User: The target is a bacterial protein, putative xanthine dehydrogenase subunit A: MTETETHSDDNVLAQASAWADAGHKVALATVIETWGSAPRPVGSQLAIREDATFVGSVSGGCIEGDVVTRALDAIQSETPEVLEYGVADAMAWEVGLACGGKIRIYLEPLTVA

The starting design is a 73-residue minibinder: DKEIERKLKKFLDIVRKNGFSEEVAEKLEKLLKSGDYEGFKKVTYEVVRSFSEEDMIEAMQLFHQLLMYYMNN

Predicted starting complex, target first:
């Protein structure tokens, strides 16, 4: 069995699109930049539905809870957002990556047609 | 599909606005239209990190809309 399930950006994007087409409110998070020992490569995606169901991964578990929370907010506000997570700034330790890297995530609520 | 062509033009205009050459913009268009979606993603991620935040947001919205369109059609 090929291992696209944990790394398959096409499957995550396709699932997000299918949920949106079915009338769910959905947000999509995409890793757009990484520094150091980031947990997931650029292009990794997480699709979040309004009931907090999600597929995919942006951090392998490090910060998904926070990303899901922000995604639910983005769905309500209908506003995209750029997020940064990492340990590069001591003042931001509460959202730091346990893995020692830094990542930048683009988060957008998906619009139905 | 006038709307999708308008979105593609806007996406490429943002790439040019943020200092990338016509060759980069043409490469992105060629990758997308030829079905090389992995190449289209790779080049897009390489350029958007240099954009202003406002332009990166707009480009990423267009990027996902273009991908969803071309991958399903």
């Amino acid at each position: 069995m090929t291992e696209t399930e944990t790394h398959s950006d096409d499957n995550v994007l396709a699932q997000a699109s299918a949920w949106a087409d079915a009338g769910h409110k959905v947000a999509l998070a995409t890793v757009i930049e990484t520094w150091g020992s980031a947990p997931r490569p650029v292009g990794s995606q997480l699709a979040i539905r309004e009931d907090a169901t999600f597929v995919g991964s942006v951090s392998g578990g490090c910060i998904e809870g926070d990303v899901v929370t922000r995604a639910l907010d983005a769905i309500q506000s209908e506003t995209p957002e750029v997020l940064e997570y990492g340990v590069a700034d001591a003042m931001a330790w509460e959202v730091g990556l346990a893995c020692g890297g830094k990542i930048r995530i683009y988060l957008e609520p998906l619009t139905v047609a | 599909d006038k709307e999708i062509e308008r979105k593609l033009k806007k996406f490429l205009d943002i790439v040019r606005k943020n200092g990338f050459s016509e060759e980069v913009a043409e490469k992105l268009e060629k990758l997308l239209k030829s079905g090389d979606y992995e190449g289209f993603k790779k080049v897009t991620y390489e350029v958007v990190r240099s954009f202003s935040e406002e332009d990166m947001i707009e480009a990423m919205q267009l990027f996902h809309q273009l991908l969803m369109y071309y991958m399903n059609n």

How does it sit?

Reply: It docks through helices 3 and 4. All structures and binding effects here are computed, not measured.

On binder helix 3, Lys41 forms a salt bridge with target Asp10, which also has the binder's like-charged Glu38 nearby. Tyr45 lies against target Thr30, Val42 and Gly43, and Arg49 against target Glu33.

On helix 4, Glu53, Met56, Ile57 and Met60 share a hydrophobic patch of target Ile32, Pro80, Val82 and Tyr106. His64 hydrogen-bonds to target Gln45 and Glu108, while Leu67, Met68 and Met71 meet the target helix bearing Asp10, Leu13 and Ser17.

User: Any binding benefit from p.Ile57Met + p.Gln61Phe + p.His64Phe + p.Met71Leu?

Reply: None. It's a large predicted liability. The variant cannot be placed reliably, so its contacts are unknown. Phenylalanine cannot make the hydrogen bonds of binder His64, but any of the substitutions could be responsible.

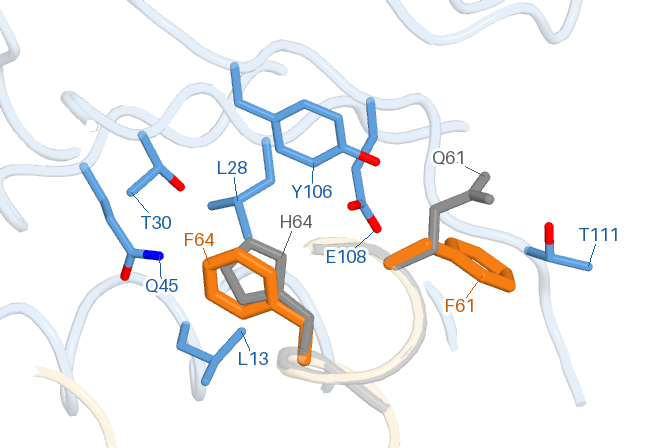
Binder p.His64Phe + p.Gln61Phe overlaid on the earlier pose, with old side chains gray, new ones orange, and target residues including Gln45, Tyr106 and Glu108 blue. Dashes in these pictures mark polar contacts in a single prediction; the text counts only contacts that most of the models share.

User: Weaker or stronger: the binder with p.Tyr45Gln + p.His64Lys?

Reply: Much weaker, as modelled, with no dependable pose. Tyr45 covers the target around Val42, and His64 touches target Leu28 and Tyr106, so losing both rings may loosen both binding helices.

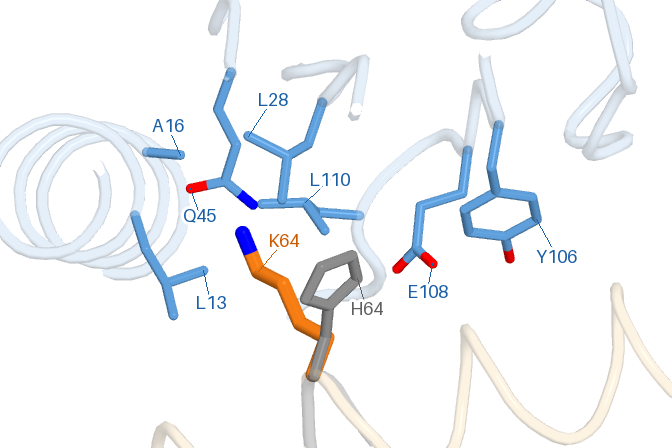
Binder p.His64Lys overlaid on the earlier pose, with target Leu28, Gln45 and Glu108.

User: How would p.Lys42Met + p.His64Thr change engagement with the target?

Reply: It strengthens predicted engagement, making this the running best. Thr64 gives up histidine's wider contacts but sits against target Glu108 and keeps a hydrogen bond to it. Binder Met42 grazes target Val42, where lysine has no steady contact. A small hydroxyl side chain may suit the glutamate, though neither substitution is tested alone.

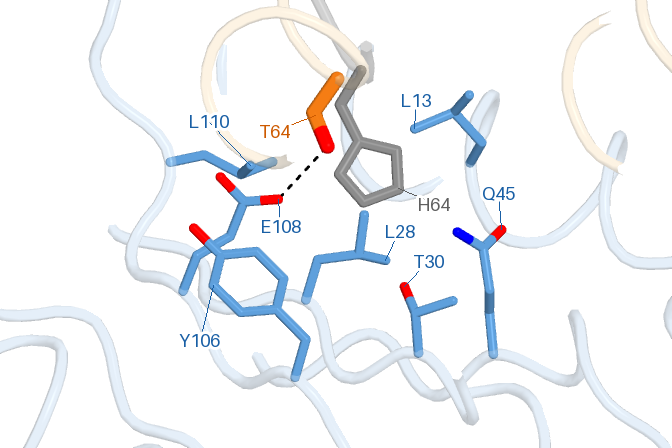
Binder p.His64Thr with target Leu28, Tyr106 and Glu108.

User: Consider adding p.Glu38Lys + p.Lys41Asn + p.Ile57Tyr + p.Met60Arg. Does that raise, lower or preserve binding?

Reply: It lowers predicted binding sharply, and no trustworthy pose emerges. Asn41 cannot keep the salt bridge to target Asp10, while bulk at binder position 57 and charge at 60 probably suit the hydrophobic patch poorly.

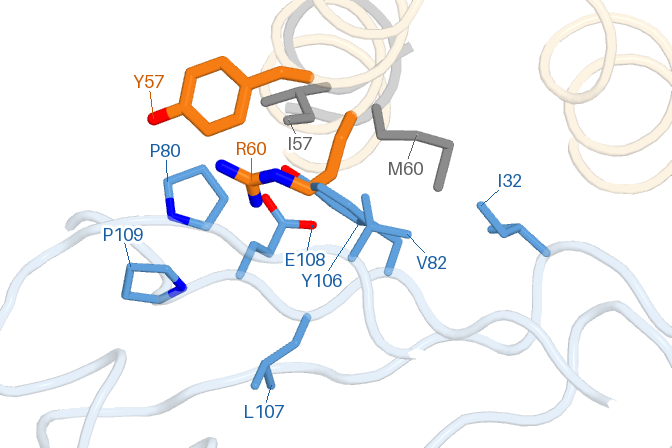
Binder p.Met60Arg + p.Ile57Tyr overlaid on the earlier pose, with target Ile32, Pro80, Val82 and Tyr106.

User: Does p.Met56Thr + p.Met68Ile leave binding intact?

Reply: Yes, and the prediction improves, so both carry forward. Thr56 only brushes target Ile32 and Val82, which methionine presses against. Ile68 keeps target Leu13 but, in this model, drops Ser17 and Leu110. Reduced contact doesn't explain a gain, though shorter side chains may have less flexibility to lose on docking.

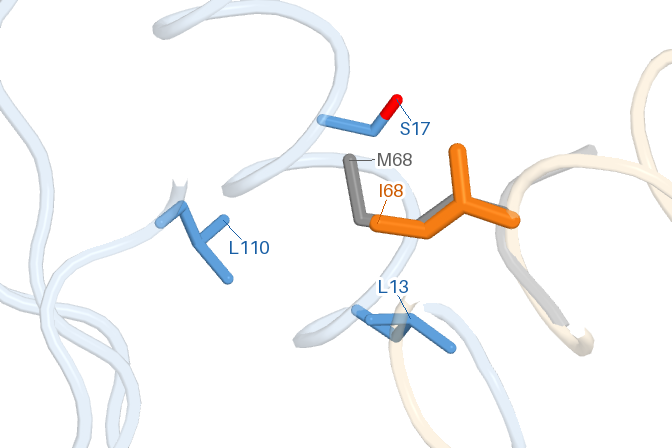
Binder p.Met68Ile with target Leu13, Ser17 and Leu110.

User: Pick the word for binding with p.Met60Tyr + p.Ile68Lys: stronger or weaker?

Reply: Weaker, by a large predicted margin. Lys68 leaves target Leu13 for Ser17 and a salt bridge with Asp21. Tyr60 retains target Ile32 and Tyr106, but binder Glu53 loses target Val82. The new charge pair may not repay the lost nonpolar packing.

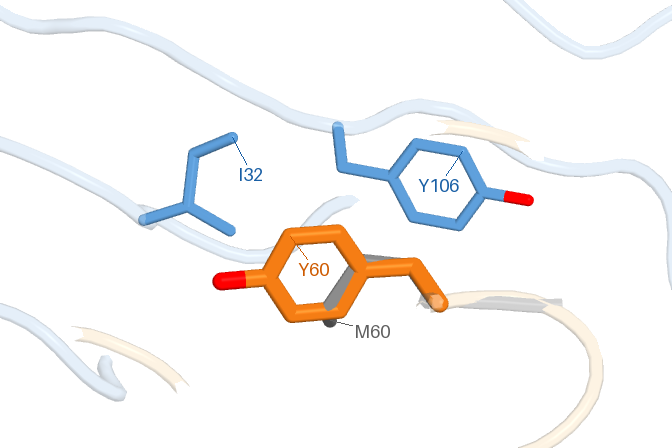
Binder p.Met60Tyr with target Ile32 and Tyr106.

User: Any benefit from p.Ile57Met + p.Met60Tyr?

Reply: None. It's a major computed liability, leaving the docking uncertain. In the running best, Ile57 and Met60 both rest on target Tyr106, so reshaping them together may spoil that fit.

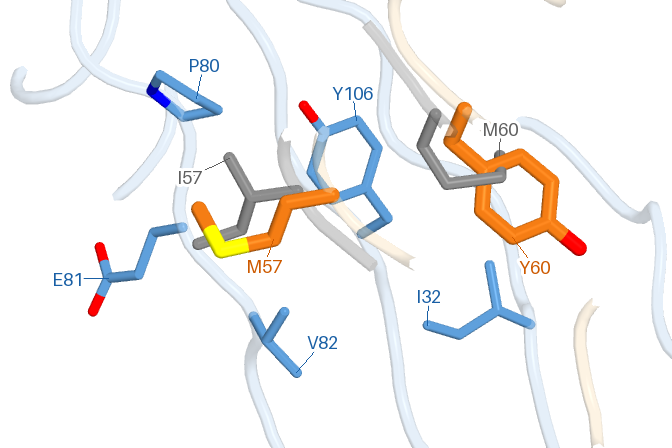
Binder p.Ile57Met + p.Met60Tyr with target Ile32, Val82 and Tyr106.

User: Weaker or stronger with p.Asp1Ser + p.Lys2Pro + p.Glu38Asp + p.Arg49Lys?

Reply: Stronger in the prediction, and this becomes the running best. Binder positions 1 and 2 make no lasting target contact before or after. Asp38 still puts a negative charge near target Asp10, and Lys49 lies against target Glu33 as arginine does. Binder Tyr45 newly reaches target Ile32, which may help, but no single substitution can be credited.

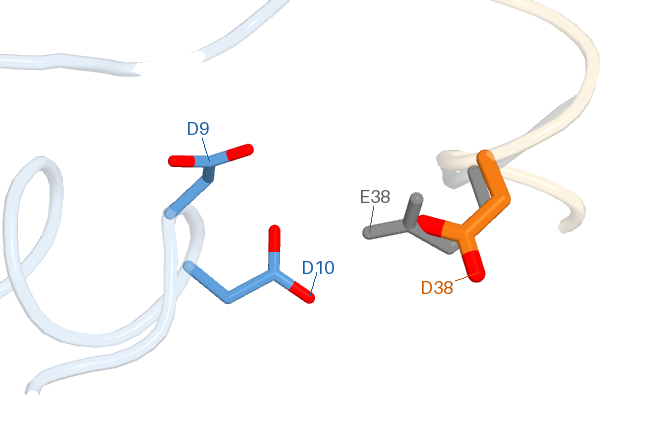
Binder p.Glu38Asp with target Asp9 and Asp10.

User: How would p.Lys49Arg + p.Glu53Gln + p.Thr56Ile + p.Ile57Arg change engagement?

Reply: It greatly weakens modelled engagement. Binder positions 49 and 53 keep their partners, and Ile56 settles onto target Ile32, but binder Tyr45 loses that residue. Arg57 loses target Val82, suggesting that a long, charged side chain replaces isoleucine poorly here.

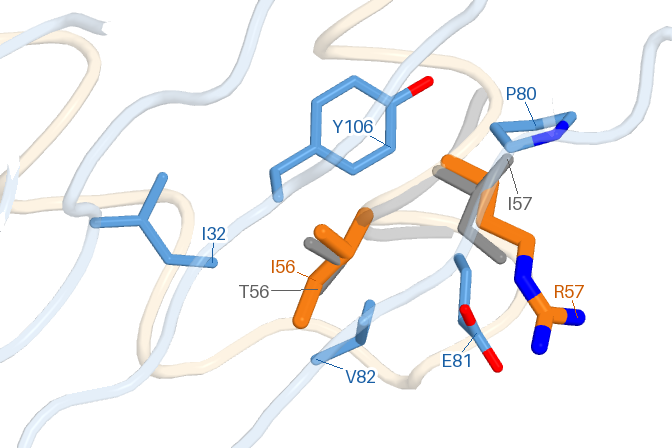
Binder p.Ile57Arg + p.Thr56Ile with target Ile32, Pro80, Val82 and Tyr106.

User: Consider p.Ala25Pro + p.Lys49Arg. Does it raise, lower or preserve binding?

Reply: It roughly preserves predicted binding, and the running best stands. Binder position 25, in helix 2, stays out of the interface. Arg49 adds a salt bridge to target Glu33 while binder Tyr45 loses target Ile32, changes that may offset each other.

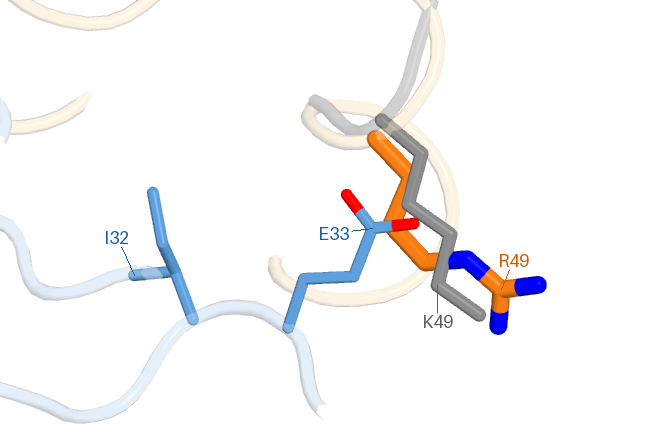
Binder p.Lys49Arg with target Ile32 and Glu33.

User: Does p.Lys41Asn + p.Thr56Met leave binding intact?

Reply: No, it impairs predicted binding. Asn41 forfeits the salt bridge to target Asp10. Met56 reaches further than threonine, contacting target Ile32, Val82 and Tyr106, but binder Tyr45 slips off Ile32. The extra packing apparently cannot cover those losses.

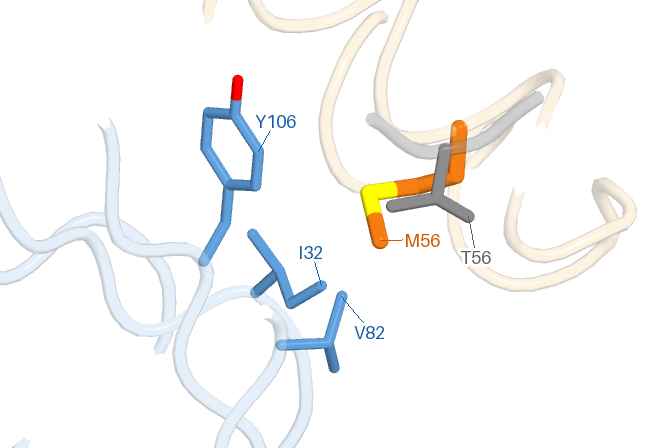
Binder p.Thr56Met with target Ile32, Val82 and Tyr106.

User: Which word fits p.Glu53Lys + p.Ile57Thr: stronger or weaker?

Reply: Weaker, and by far, in the prediction. Lys53 only skims target Val82, and Thr57 loses it while keeping target Pro80 and Tyr106, with a backbone hydrogen bond to the latter. Threonine is branched like isoleucine but smaller and polar, so poorer coverage of the valine is a plausible cause.

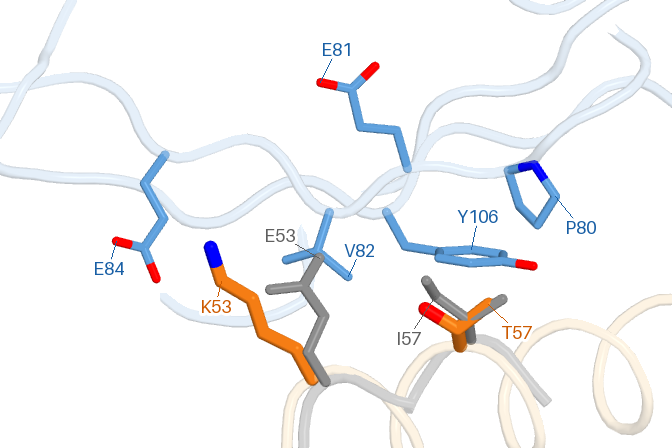
Binder p.Ile57Thr + p.Glu53Lys with target Pro80, Val82 and Tyr106.

User: Any binding benefit from p.Tyr45Asn + p.Met60Tyr?

Reply: None. It's a severe predicted liability. The small Asn45 scarcely reaches the target, and the pose shifts, with binder Tyr60 taking over target Thr30, Val42 and Gly43 and leaving Tyr106. Binder Lys49, Glu53 and Ile57 lose target Glu33, Val82 and Pro80, respectively. Glu53 gains a salt bridge to target Arg104 but also nears the like-charged Glu33. Refilling the vacated site seems to cost contacts elsewhere.

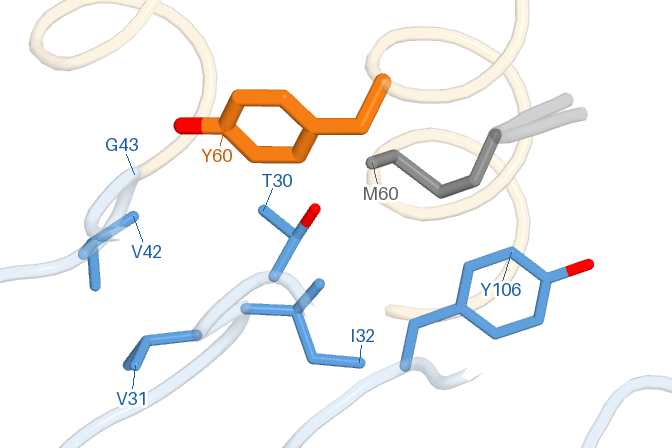
Binder p.Met60Tyr with target Thr30, Ile32, Val42 and Gly43.

User: Weaker or stronger: the binder with p.Glu53Lys + p.Thr64Arg?

Reply: Weaker, as computed. Arg64 trades threonine's hydrogen bond for a salt bridge with target Glu108 and reaches target Leu13 and Leu110. Lys53 keeps target Val82, while binder Ile68 loses a contact with target Ser17 present in the running best. These contacts don't clearly explain the decline.

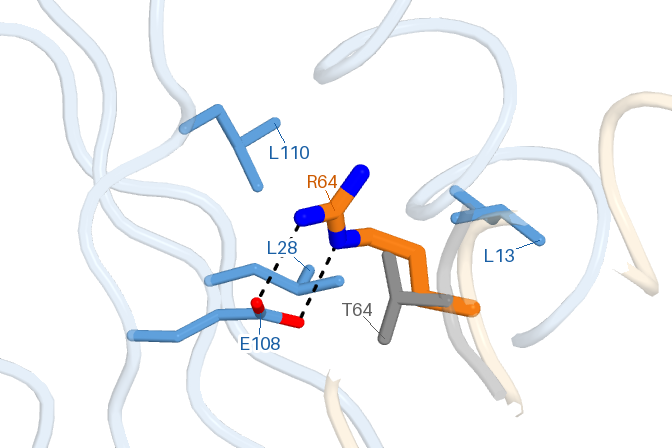
Binder p.Thr64Arg with target Leu13, Glu108 and Leu110.

User: How would p.Tyr45Phe + p.Ile57Leu change engagement?

Reply: It weakens predicted engagement. Phe45 keeps all of tyrosine's partners. Leu57 makes a backbone hydrogen bond to target Tyr106 but swaps target Val82 for Glu81, and binder Glu53 also loses Val82. Branching at 57 may matter, though the missing hydroxyl at 45 could contribute.

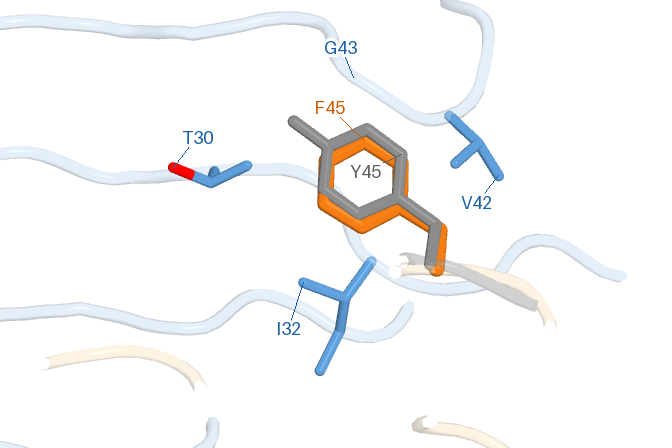
Binder p.Tyr45Phe with target Thr30, Ile32, Val42 and Gly43.

User: Consider p.Lys41Met + p.Glu53Met. Is binding raised, lowered or preserved?

Reply: Predicted binding is lowered greatly. Met53 still touches target Val82, but Met41 has no stable contact. Methionine offers length without lysine's charge, so the lost salt bridge to target Asp10 is the likelier cause.

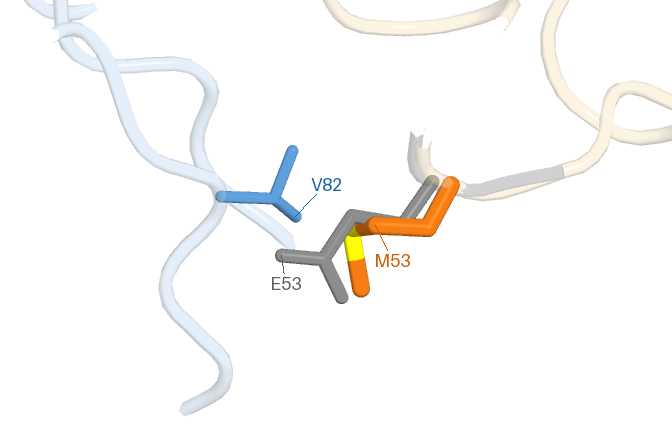
Binder p.Glu53Met with target Val82.

User: Does p.Asp38His + p.Lys41Tyr + p.Lys49Gln + p.Thr64Tyr leave binding intact?

Reply: No, it is expected to impair binding badly, and the pose is too uncertain to read. The variant removes the charge that pairs with target Asp10, and tyrosine may be too large for threonine's place beside target Glu108.

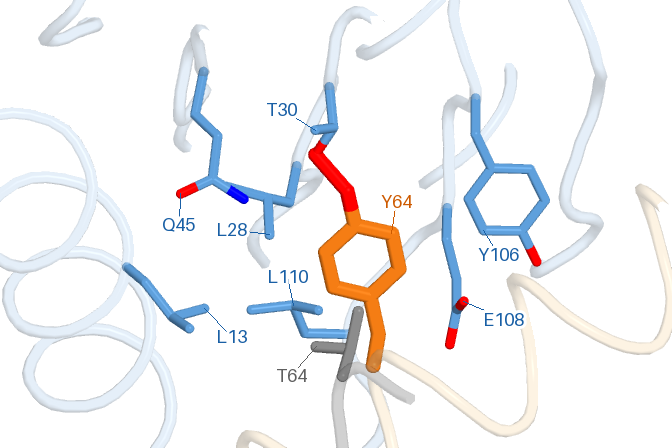
Binder p.Thr64Tyr with target Leu28, Tyr106 and Glu108.

User: Pick the word for p.Ile57Phe + p.Ile68Leu: stronger or weaker?

Reply: Far weaker, as predicted, with no convincing placement. In the running best, Ile57 fits against target Pro80, Val82 and Tyr106, and Ile68 against target Leu13 and Ser17. Both replacements are hydrophobic, which suggests that shape matters too.

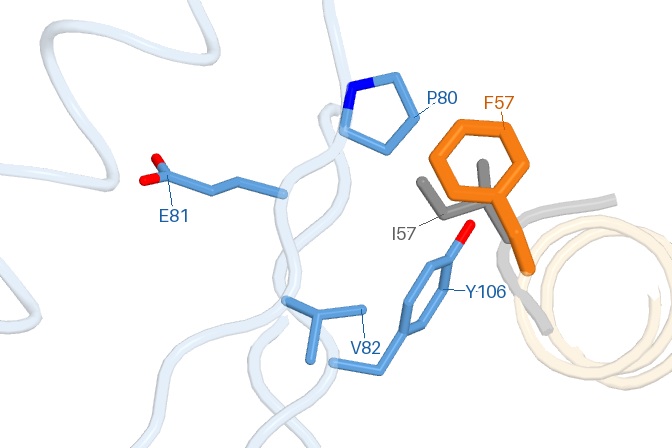
Binder p.Ile57Phe with target Pro80, Val82 and Tyr106.

User: Any benefit from p.Tyr45His + p.Thr56Phe?

Reply: None. It's a large modelled liability. His45 keeps target Val42 and Gly43 but loses Thr30 and Ile32. Phe56 lands on target Ile32 and Tyr106, while binder Lys49, Glu53 and Met60 lose target Glu33, Val82 and Ile32, respectively. The bulky phenyl ring may displace its neighbours.

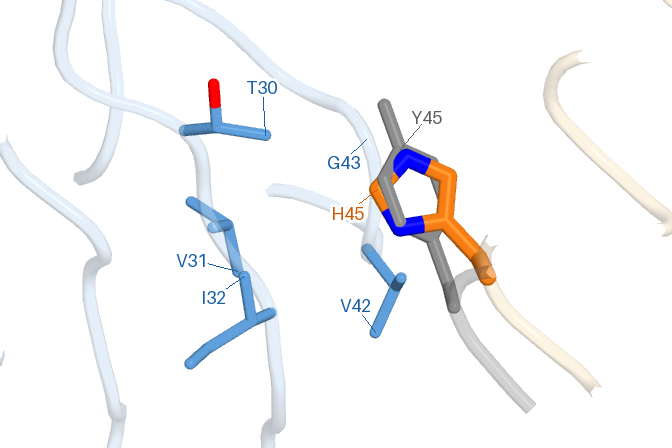
Binder p.Tyr45His with target Thr30, Ile32, Val42 and Gly43.

User: Which design comes out best overall?

Reply: The one carrying p.Asp1Ser + p.Lys2Pro + p.Glu38Asp + p.Lys42Met + p.Arg49Lys + p.Met56Thr + p.His64Thr + p.Met68Ile. It has a confidently modelled interface and is predicted to bind far better than the start.

Its sequence is: SPEIERKLKKFLDIVRKNGFSEEVAEKLEKLLKSGDYDGFKMVTYEVVKSFSEEDTIEAMQLFTQLLIYYMNN

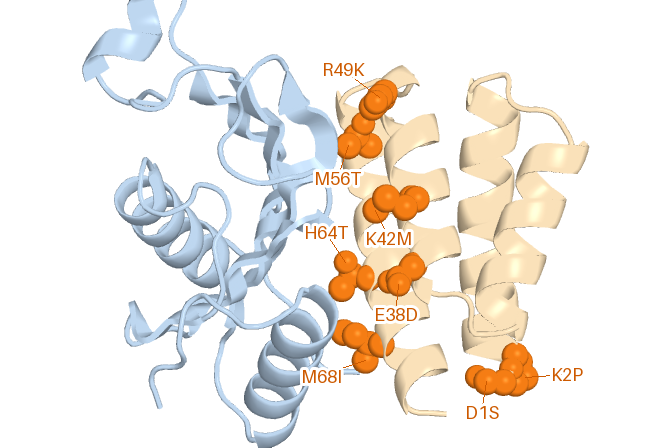
The final complex, with the target pale blue, the binder pale orange and side chains that differ from the start as orange spheres.

User: What does this target want from a binder?

Reply: Every variant combines substitutions, so preferences at single positions are inferences. On helix 3, the predictions favor a positive Lys41 for target Asp10 and a broad aromatic Tyr45 across target Thr30, Ile32, Val42 and Gly43. Either lysine or arginine at 49 appears to suit target Glu33.

On helix 4, they favor branched, nonpolar Ile57 on target Pro80, Val82 and Tyr106, flexible Met60 on target Ile32 and Tyr106, and Glu53 resting on target Val82. Compact residues fare well nearby: Thr56 at the hydrophobic patch, Thr64 hydrogen-bonding to target Glu108, and Ile68 joining Leu67 on target Leu13.

They disfavor variants that remove the binder's charge at 41, shrink Tyr45, reshape Ile57, or put tyrosine or arginine at 60 or 64. An added salt bridge does not guarantee better predicted binding when existing packing is lost alongside it.